Changing an antibody interface against a DUF2283 protein

The target was a DUF2283 domain-containing protein from Bacteroidota, possibly just one domain of it, and the binder was an antibody Fv with a heavy chain (HC) and a light chain (LC). All structures and binding effects described here were computed, and none was measured.

Target sequence: MKYRIDIGSPVDYEELVAYVIINGQQVALINQDKGSNAVMVELLDTHANGKGVEFDVLIEALQKAKKILLG

Starting design: VH: EVQLVESGGGLMRPGGSLKLSCAASGFTFSKYFMSWVRQTPEKRLEWVAYIDSDGDMPYYADTEKGRFTISRDNAKNTLYLQLSSLKIEDTAMYYCVRISVKIGGLDYWGQGTSVTVSS VL: DIKMTQSPSSMYASLGERVTFTCKASQDVETLVSWFQQRPGKSPKTLIYRTNKLFDGVPSRFSGSGSGQDYSLTISSLEYEDMGVYFCLQHHGGTMTFGGGTKLELK

The two are predicted to dock like this:
């Protein structure tokens, strides 16, 4: 599996979030605090993973995370 | 009403294999994550595995060490658990449990199917 | 792995008493804690999700609270049908861990 999606409820957010994990490291957080029509992505620094993450894997993971979170 | 009906349990020897099934009804199966939770003879609850609604992202408890495979068939509204290399400590009641991402948790439990592993 | 410590393993209470169950997580679990009831001879039943939210059909005498590592379930006034074993669960970070359970018996 090239990515994993975990559901979280961190204190800074009103609604559930989705954590996007690629190669064992969280690379993004998807939140819905502005409503399901304004899902937001917080991108995290991936420099420690070398030269980043694969483009198509990231796009697929973000789309999957949004689908899971919004149901 | 939501119904989850497990089947396929039985009496097994160590090293054997067994495939459990869970028939789901009363909801749109393909919209929900599904899981297996087992209850040991000591009455402890242990998470075994869960799988996403599409069936392409399985998650396993570390204690299974690759011996179990979770899968689903959305056309048949059925969840599966393939148990392999069975050990005496796998003896338990195995529950099918629905996961609702919207509420962030487990919501409906089946009645369970019993697996006994003994020599 | 995240551990959920549930104690005591059993307790006795009288009808009408206020009863509180506790669980302690080995780390912050982001309030992703659920509570389940298992009556004798039955499968578990969901009571509380996300720390303090009542699942459909659960009587209002049940409530939950907690944050960080410390979580509790309260029955405001014990009824006979509340006898059984109570389990907590954390489901933070893609894993799940149940507490060991607390058996509630009538005095």
């Amino acid at each position: 599996m090239k990515y994993r999606i975990d559901i979280g409820s961190p204190v800074d957010y009103e609604e559930l979030v989705a954590y996007v994990i690629i190669n064992g490291q969280q690379v993004a957080l998807i939140n819905q605090d502005k409503g399901s029509n304004a899902v937001m992505v917080e991108l995290l620094d991936t420099h420690a993973n070398g030269k980043g993450v694969e483009f198509d894997v990231l796009i697929e993971a973000l789309q999957k995370a949004k689908k899971i979170l919004l149901g | 009403e939501v119904q989850l009906v497990e089947s396929g349990g039985g009496l097994m020897r160590p090293g054997g294999s067994l495939k459990l099934s869970c028939a789901a009804s009363g909801f749109t199966f393909s919209k929900y994550f599904m899981s297996w939770v087992r209850q040991t003879p000591e009455k402890r609850l242990e998470w075994v595995a869960y799988i996403d609604s599409d069936g392409d992202m399985p998650y396993y408890a570390d204690t299974e060490k690759g011996r179990f495979t979770i899968s689903r068939d959305n056309a048949k509204n059925t969840l599966y658990l393939q148990l392999s290399s069975l050990k005496i400590e796998d003896t338990a009641m195995y529950y099918c449990v629905r996961i609702s991402v919207k509420i962030g948790g487990l919501d409906y439990w089946g009645q369970g199917t019993s697996v006994t592993v003994s020599s | 792995d995240i551990k959920m410590t549930q104690s005591p393993s059993s307790m006795y209470a009288s009808l009408g008493e206020r009863v509180t169950f506790t669980c302690k997580a080995s780390q912050d679990v982001e309030t992703l804690v659920s509570w389940f009831q298992q009556r004798p001879g039955k499968s578990p039943k969901t009571l509380i999700y996300r720390t303090n939210k009542l699942f459909d059909g659960v009587p209002s005498r049940f409530s939950g609270s907690g944050s960080g590592q410390d979580y509790s379930l309260t029955i405001s006034s014990l009824e006979y049908e509340d006898m059984g074993v109570y389990f907590c669960l954390q489901h933070h970070g893609g894993t799940m861990t149940f507490g060991g359970g607390t058996k509630l018996e009538l005095k």

Residues are numbered sequentially along each chain, not by an antibody numbering scheme.

The starting design sat across a helix, a strand and neighboring loops of the target. In CDR-H2, HC D52, D54 and D56 formed salt bridges with target K64 on the helix, and HC D54 also reached target K67. HC M57 lay against the target's N-terminal stretch, while HC Y59 rested on target R4 and hydrogen-bonded to the backbone of target I5. HC F33 and V101 met target I68, and HC K102 hydrogen-bonded to the backbone of target L70. Further along, LC E30 and L32 flanked target S9, and LC R50 leaned on target L16.

Design 1. The change was HC G104→A, in CDR-H3, where the glycine only grazed target L16. This design was predicted to bind better and became the running best. The alanine packed against that leucine. Its methyl group probably supplied a nonpolar surface that glycine, with no side chain, could not offer.

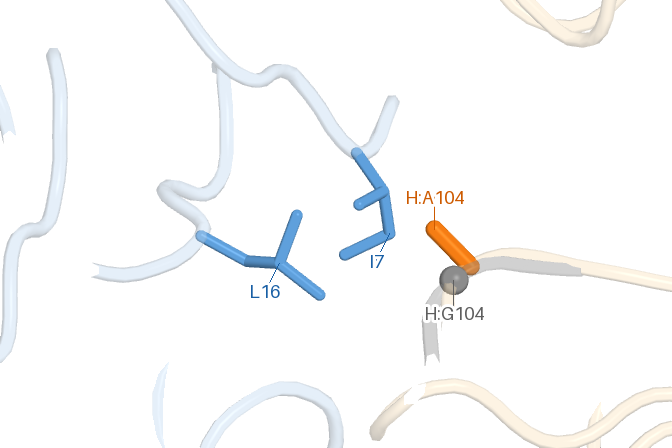
HC G104→A near target I7 and L16, with the old side chain in gray, the new one in orange and target residues in blue. Each close-up shows one of several predicted models, with close polar atoms joined by dashes; a bond that most other predictions lack is treated as absent in the text.

Design 2. HC D52→W replaced a CDR-H2 aspartate that formed a salt bridge with target K64. Predicted binding was far worse, and the change was dropped. The tryptophan packed on target I5, K64 and I68, but the salt bridge was gone. HC D54 also lost target K67, and HC M57 lost target R4 and I5. Besides removing a charge, the large ring probably displaced its neighbors.

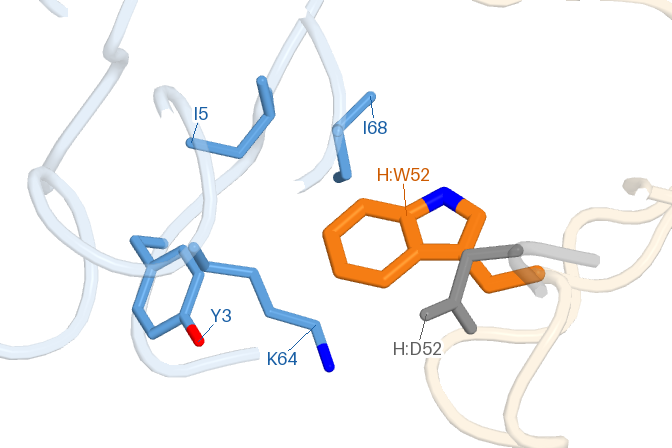
HC D52→W with target Y3, I5, K64 and I68.

Design 3. HC D54→L altered the CDR-H2 aspartate that paired with target K64 and K67. The change was expected to hurt and was not kept. Leucine made only faint contact with target K64. Although similar to aspartate in shape, it has no charge, so it likely had little to offer the positive tips of these lysines.

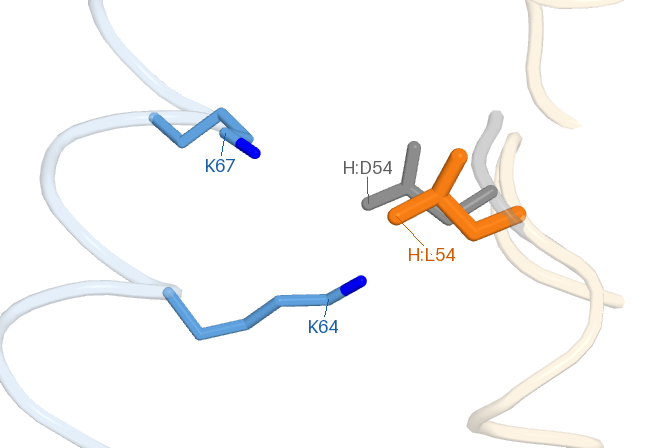
HC D54→L with target K64 and K67.

Design 4. In CDR-H3, HC V101→L lengthened a side chain that rested on target I7 and I68. The design was predicted to bind worse, so valine stayed. Leucine kept target I68 but lost target I7. Both side chains are nonpolar, which points to shape: valine branches closer to the backbone and may have fitted better between the isoleucines.

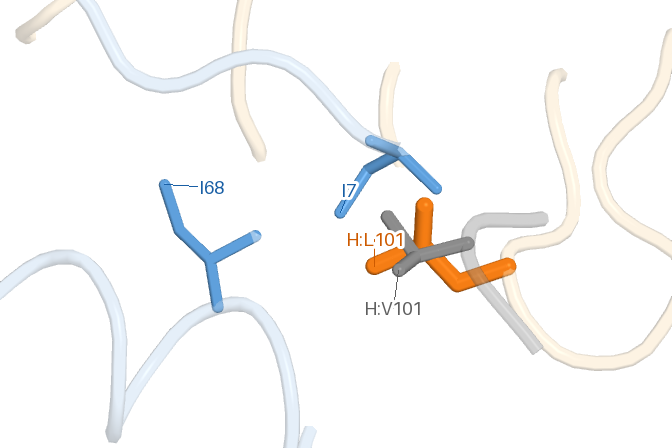
HC V101→L with target I7 and I68.

Design 5. LC E30→K reversed a charge in CDR-L1. In the running best, the glutamate hydrogen-bonded to the backbone of target S9 and to target Y19, and packed against target S9, P10 and Y19. The change was expected to hurt greatly and was discarded. Lysine merely brushed target S9. Its amine cannot accept hydrogen bonds as a carboxylate does, which probably explains the lost contacts.

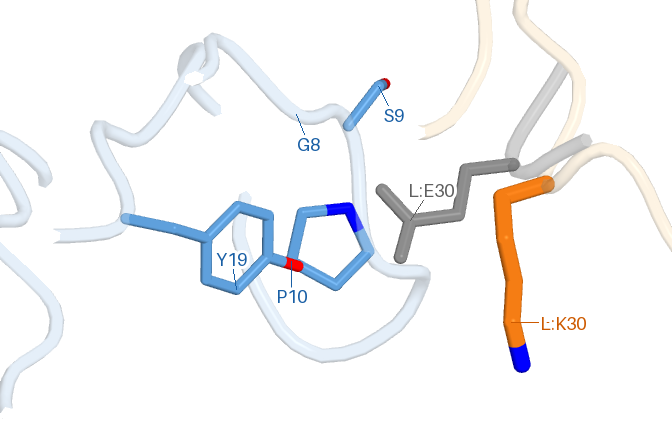
LC E30→K with target G8, S9, P10 and Y19.

Design 6. LC R50→Y changed a CDR-L2 arginine that lay against target L16 and, in the running best, hydrogen-bonded to target S9. This design was predicted to bind worse, and arginine was retained. Tyrosine preserved the packing but not the hydrogen bond. Elsewhere, LC E30 stopped packing on target Y19, and HC M57 on target R4. The stiff ring may have been less able than arginine to combine packing with polar reach.

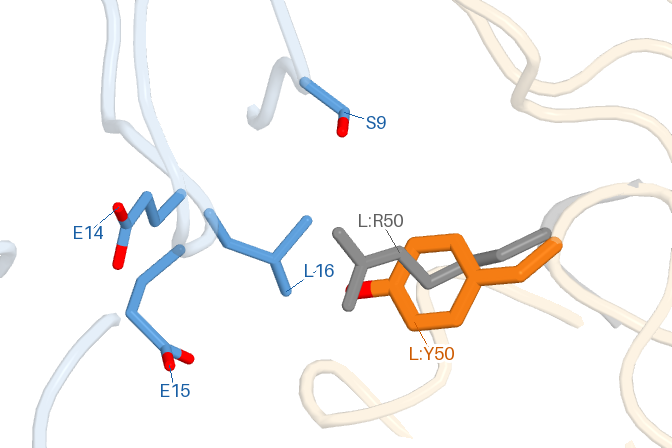
LC R50→Y with target S9, E14, E15 and L16.

Design 7. LC E30→D shortened the acid that engaged target S9, P10 and Y19 by one methylene group. The change was expected to hurt, and the running best stood. Aspartate stayed only loosely in touch with those residues and made none of the hydrogen bonds. Since the charge was unchanged, reach seems to have mattered as well.

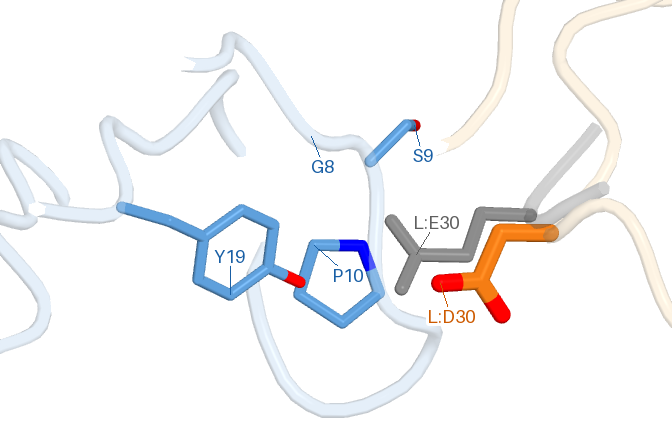
LC E30→D with target G8, S9, P10 and Y19.

Design 8. LC E30→W put a large aromatic ring in place of the glutamate that hydrogen-bonded to target S9 and Y19. The resulting design was predicted to bind far worse and was set aside. Tryptophan packed on target V11 instead of the glutamate's partners. That nonpolar contact apparently could not make up for a closely fitted polar group.

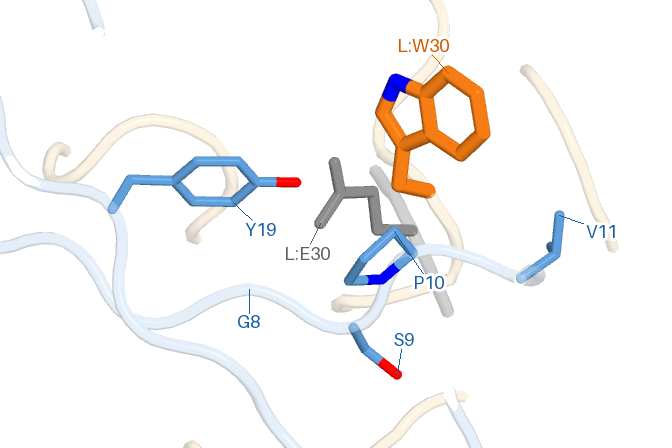
LC E30→W with target G8, S9, P10, V11 and Y19.

Design 9. HC M57→L changed the CDR-H2 methionine that lay against target M1, Y3, R4, I5 and K64. It was expected to help, and this design became the running best, carrying HC A104 with it. Leucine kept the same partners except target R4, so the contacts alone did not explain the gain. A less flexible nonpolar side chain may have cost less freedom to settle into place.

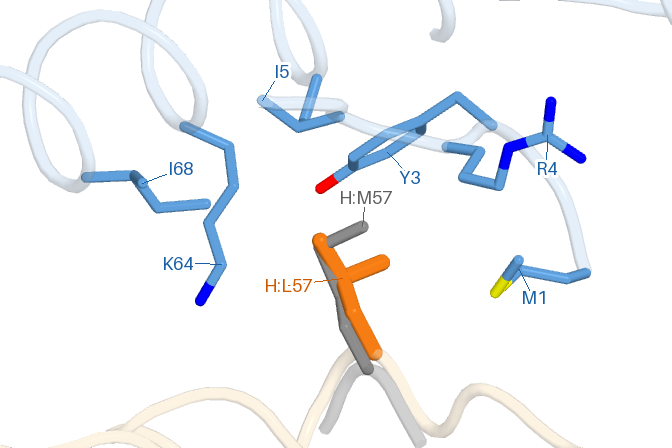
HC M57→L with target M1, Y3, R4, I5, K64 and I68.

Design 10. HC D52→N turned the acid paired with target K64 into a neutral amide. Binding was predicted to be worse, so aspartate remained. Asparagine hardly met the lysine, and HC L57 lost its packing on target I5. Because asparagine is nearly the same size as aspartate, this comparison suggested that the charge itself mattered.

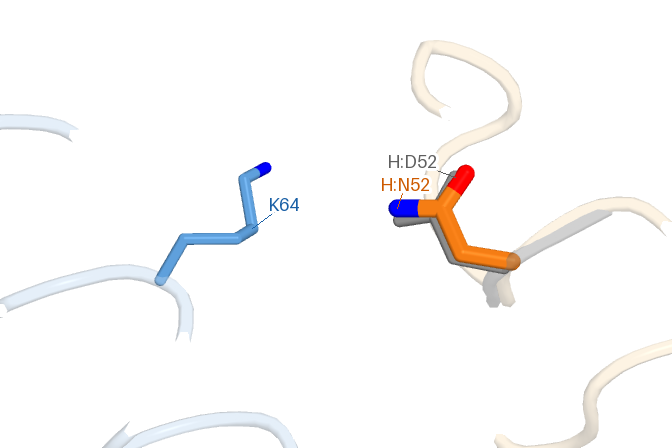
HC D52→N with target K64.

Design 11. LC H91→F replaced a CDR-L3 histidine that made only slight contact with target I7. The design was predicted to bind better and took over as the running best. Phenylalanine was just as marginally in touch with target I7, so direct contacts gave no explanation. A larger six-membered ring might have supported the antibody's own loops better, but that is conjecture.

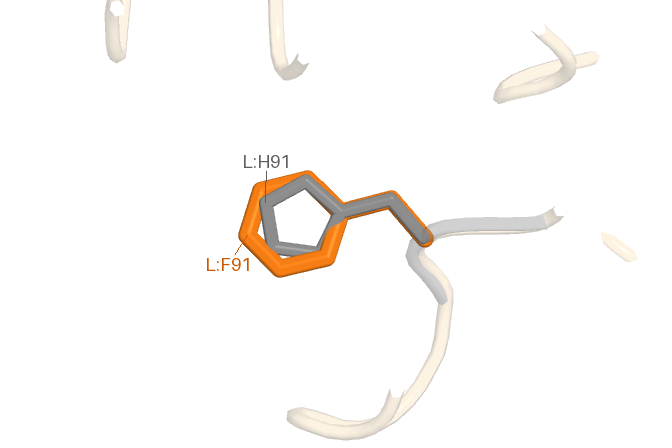
LC H91→F, with no target residue close enough to be drawn.

Design 12. LC F91→Y added a hydroxyl to the new ring, which only skimmed target I7. Predicted binding was about the same, and phenylalanine was kept. Tyrosine also just skimmed that isoleucine. The position seemed to accept either ring, with the hydroxyl finding no partner on the target.

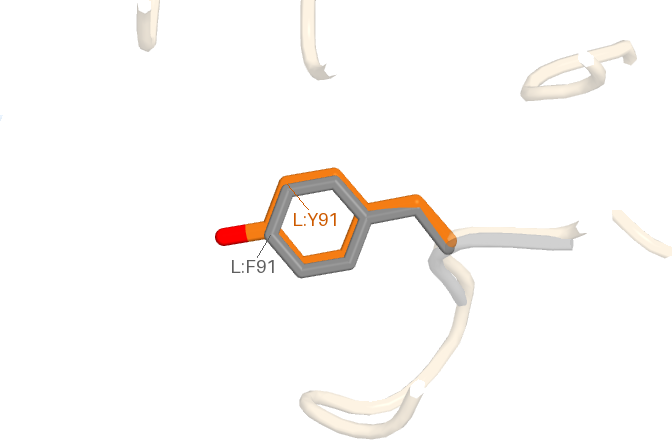
LC F91→Y, with no target residue near enough to be shown.

Design 13. HC D52→L put a nonpolar side chain where aspartate paired with target K64. The change was expected to hurt and was not carried forward. Leucine packed on target I68, while HC D54 lost its salt bridge to target K67 and HC L57 lost target I5. Tryptophan, asparagine and leucine had each removed the charge and disturbed a neighbor, suggesting that this aspartate also helped position the loop.

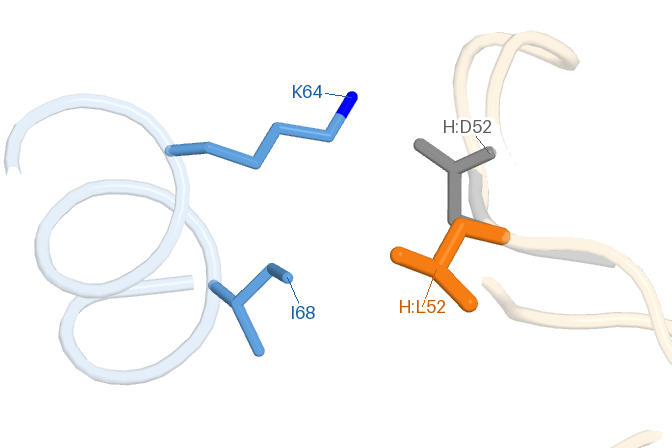
HC D52→L with target K64 and I68.

Design 14. HC D56→W replaced another CDR-H2 aspartate that formed a salt bridge with target K64. This design was predicted to bind worse, leaving the running best unchanged. The tryptophan found no stable contact with the target. The likely cost was a charge pair given up with no packing in return.

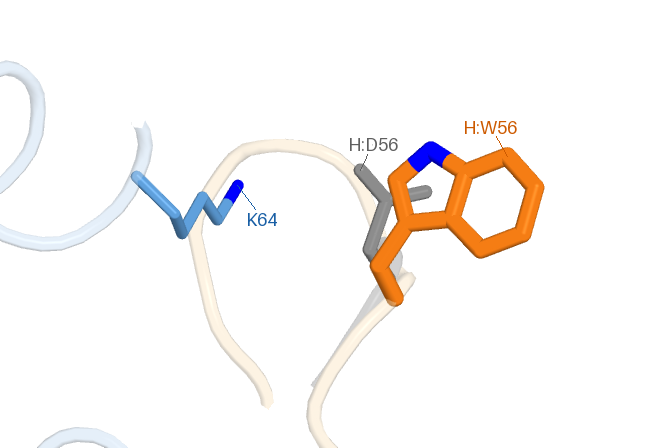
HC D56→W with target K64.

Design 15. LC G93→D added an acidic side chain in CDR-L3, where the glycine's backbone hydrogen-bonded to target R4. The change was expected to make little difference, and glycine stayed. Aspartate lightly touched target R4 and D6, with neither that hydrogen bond nor a salt bridge. Any attraction to the arginine may have been offset by the nearby target acid or the lost bond.

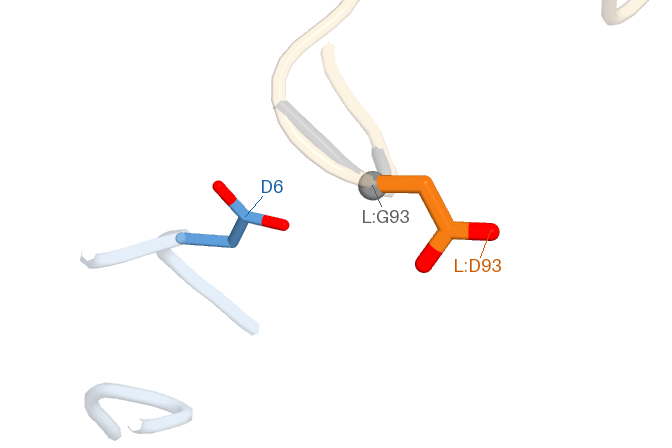
LC G93→D with target D6.

Design 16. HC A104→M enlarged the side chain packed against target L16. The design was predicted to bind about as well as the running best, so alanine was retained. Methionine reached target I7 as well as L16, and LC R50 regained a hydrogen bond to target S9 that the running best lacked. There was evidently room, but a methyl group seemed to provide the benefit already, and the extra contacts may have been offset by methionine's flexibility.

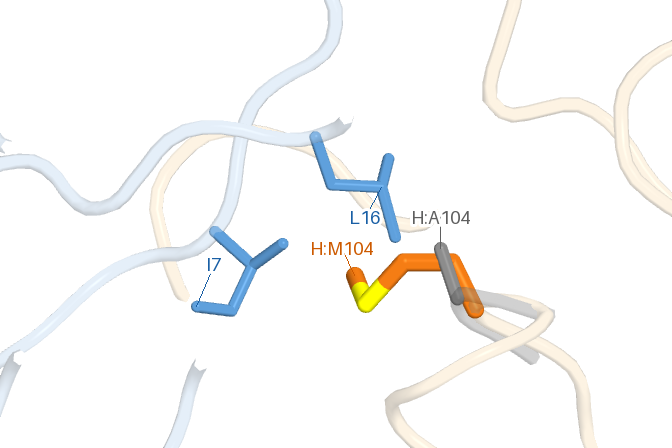
HC A104→M with target I7 and L16.

Design 17. LC E30→G removed the side chain that engaged target S9, P10 and Y19. The change was expected to hurt, and glutamate was kept. Only a faint contact with target S9 remained. Losing the glutamate's interactions thus appeared costly in itself, while the larger penalties for lysine and tryptophan suggested an added mismatch of charge or bulk.

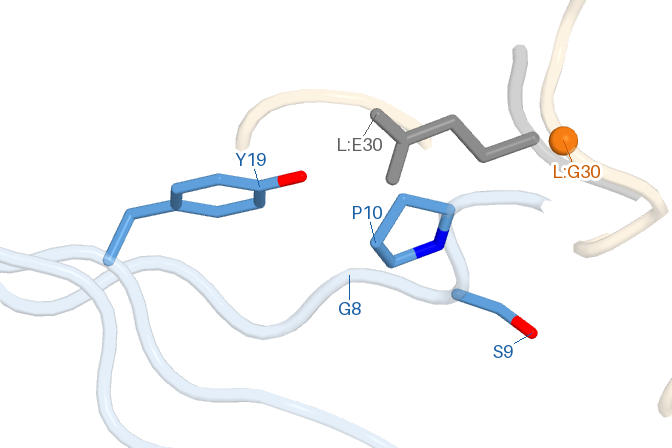
LC E30→G with target G8, S9, P10 and Y19.

Design 18. HC D56→E lengthened an acid paired with target K64. Predicted binding was essentially unchanged, and aspartate stayed. Glutamate kept the salt bridge. Taken with the tryptophan result, this suggested that the position needed a negative charge but, unlike LC position 30, tolerated either length.

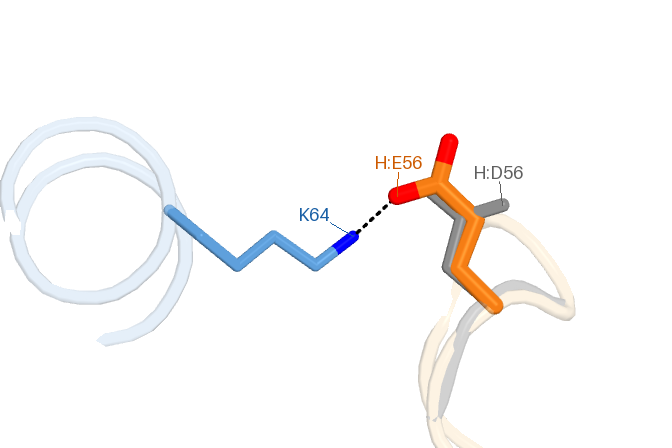
HC D56→E with target K64.

The best design overall was design 11, which combined HC G104→A + HC M57→L + LC H91→F. It was predicted to bind far better than the starting design, and its interface was modelled with confidence.

Final design: VH: EVQLVESGGGLMRPGGSLKLSCAASGFTFSKYFMSWVRQTPEKRLEWVAYIDSDGDLPYYADTEKGRFTISRDNAKNTLYLQLSSLKIEDTAMYYCVRISVKIAGLDYWGQGTSVTVSS VL: DIKMTQSPSSMYASLGERVTFTCKASQDVETLVSWFQQRPGKSPKTLIYRTNKLFDGVPSRFSGSGSGQDYSLTISSLEYEDMGVYFCLQFHGGTMTFGGGTKLELK

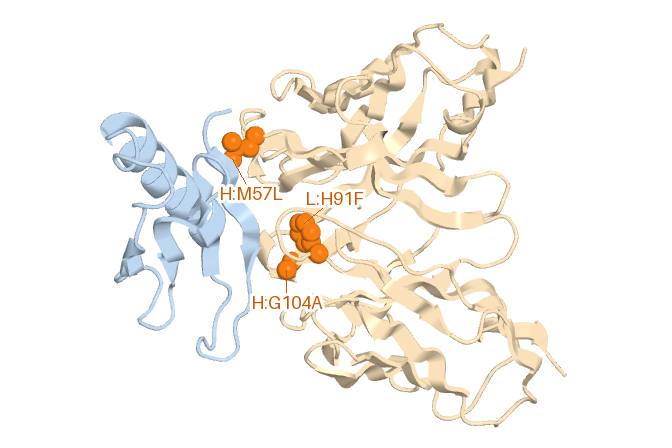
The whole final complex, with the target in pale blue, the binder in pale orange and the side chains that differ from the start as orange spheres.

Against this target, the predictions favored keeping the polar contacts and making modest nonpolar changes around them. The helix bearing target K64 and K67 called for acids: aspartate at HC 52 and 54, and aspartate or glutamate at HC 56. Target S9, P10 and Y19 were best served by glutamate at LC 30, apparently for both its carboxylate and its reach. Arginine was preferred to tyrosine at LC 50.

The nonpolar sites seemed to reward fit more than size. The predictions favored leucine at HC 57 against the target's N-terminal stretch, valine at HC 101 against target I7 and I68, and alanine at HC 104 against target L16, where methionine did about as well. Phenylalanine or tyrosine suited LC 91 despite little direct contact. HC F33, HC Y59 and LC L32 also stayed in the interface but were never varied. The changes to avoid, by these predictions, were neutralizing the CDR-H2 acids, shortening, removing or reversing the charge of LC E30, and trading a salt bridge or hydrogen bond for a bulky ring.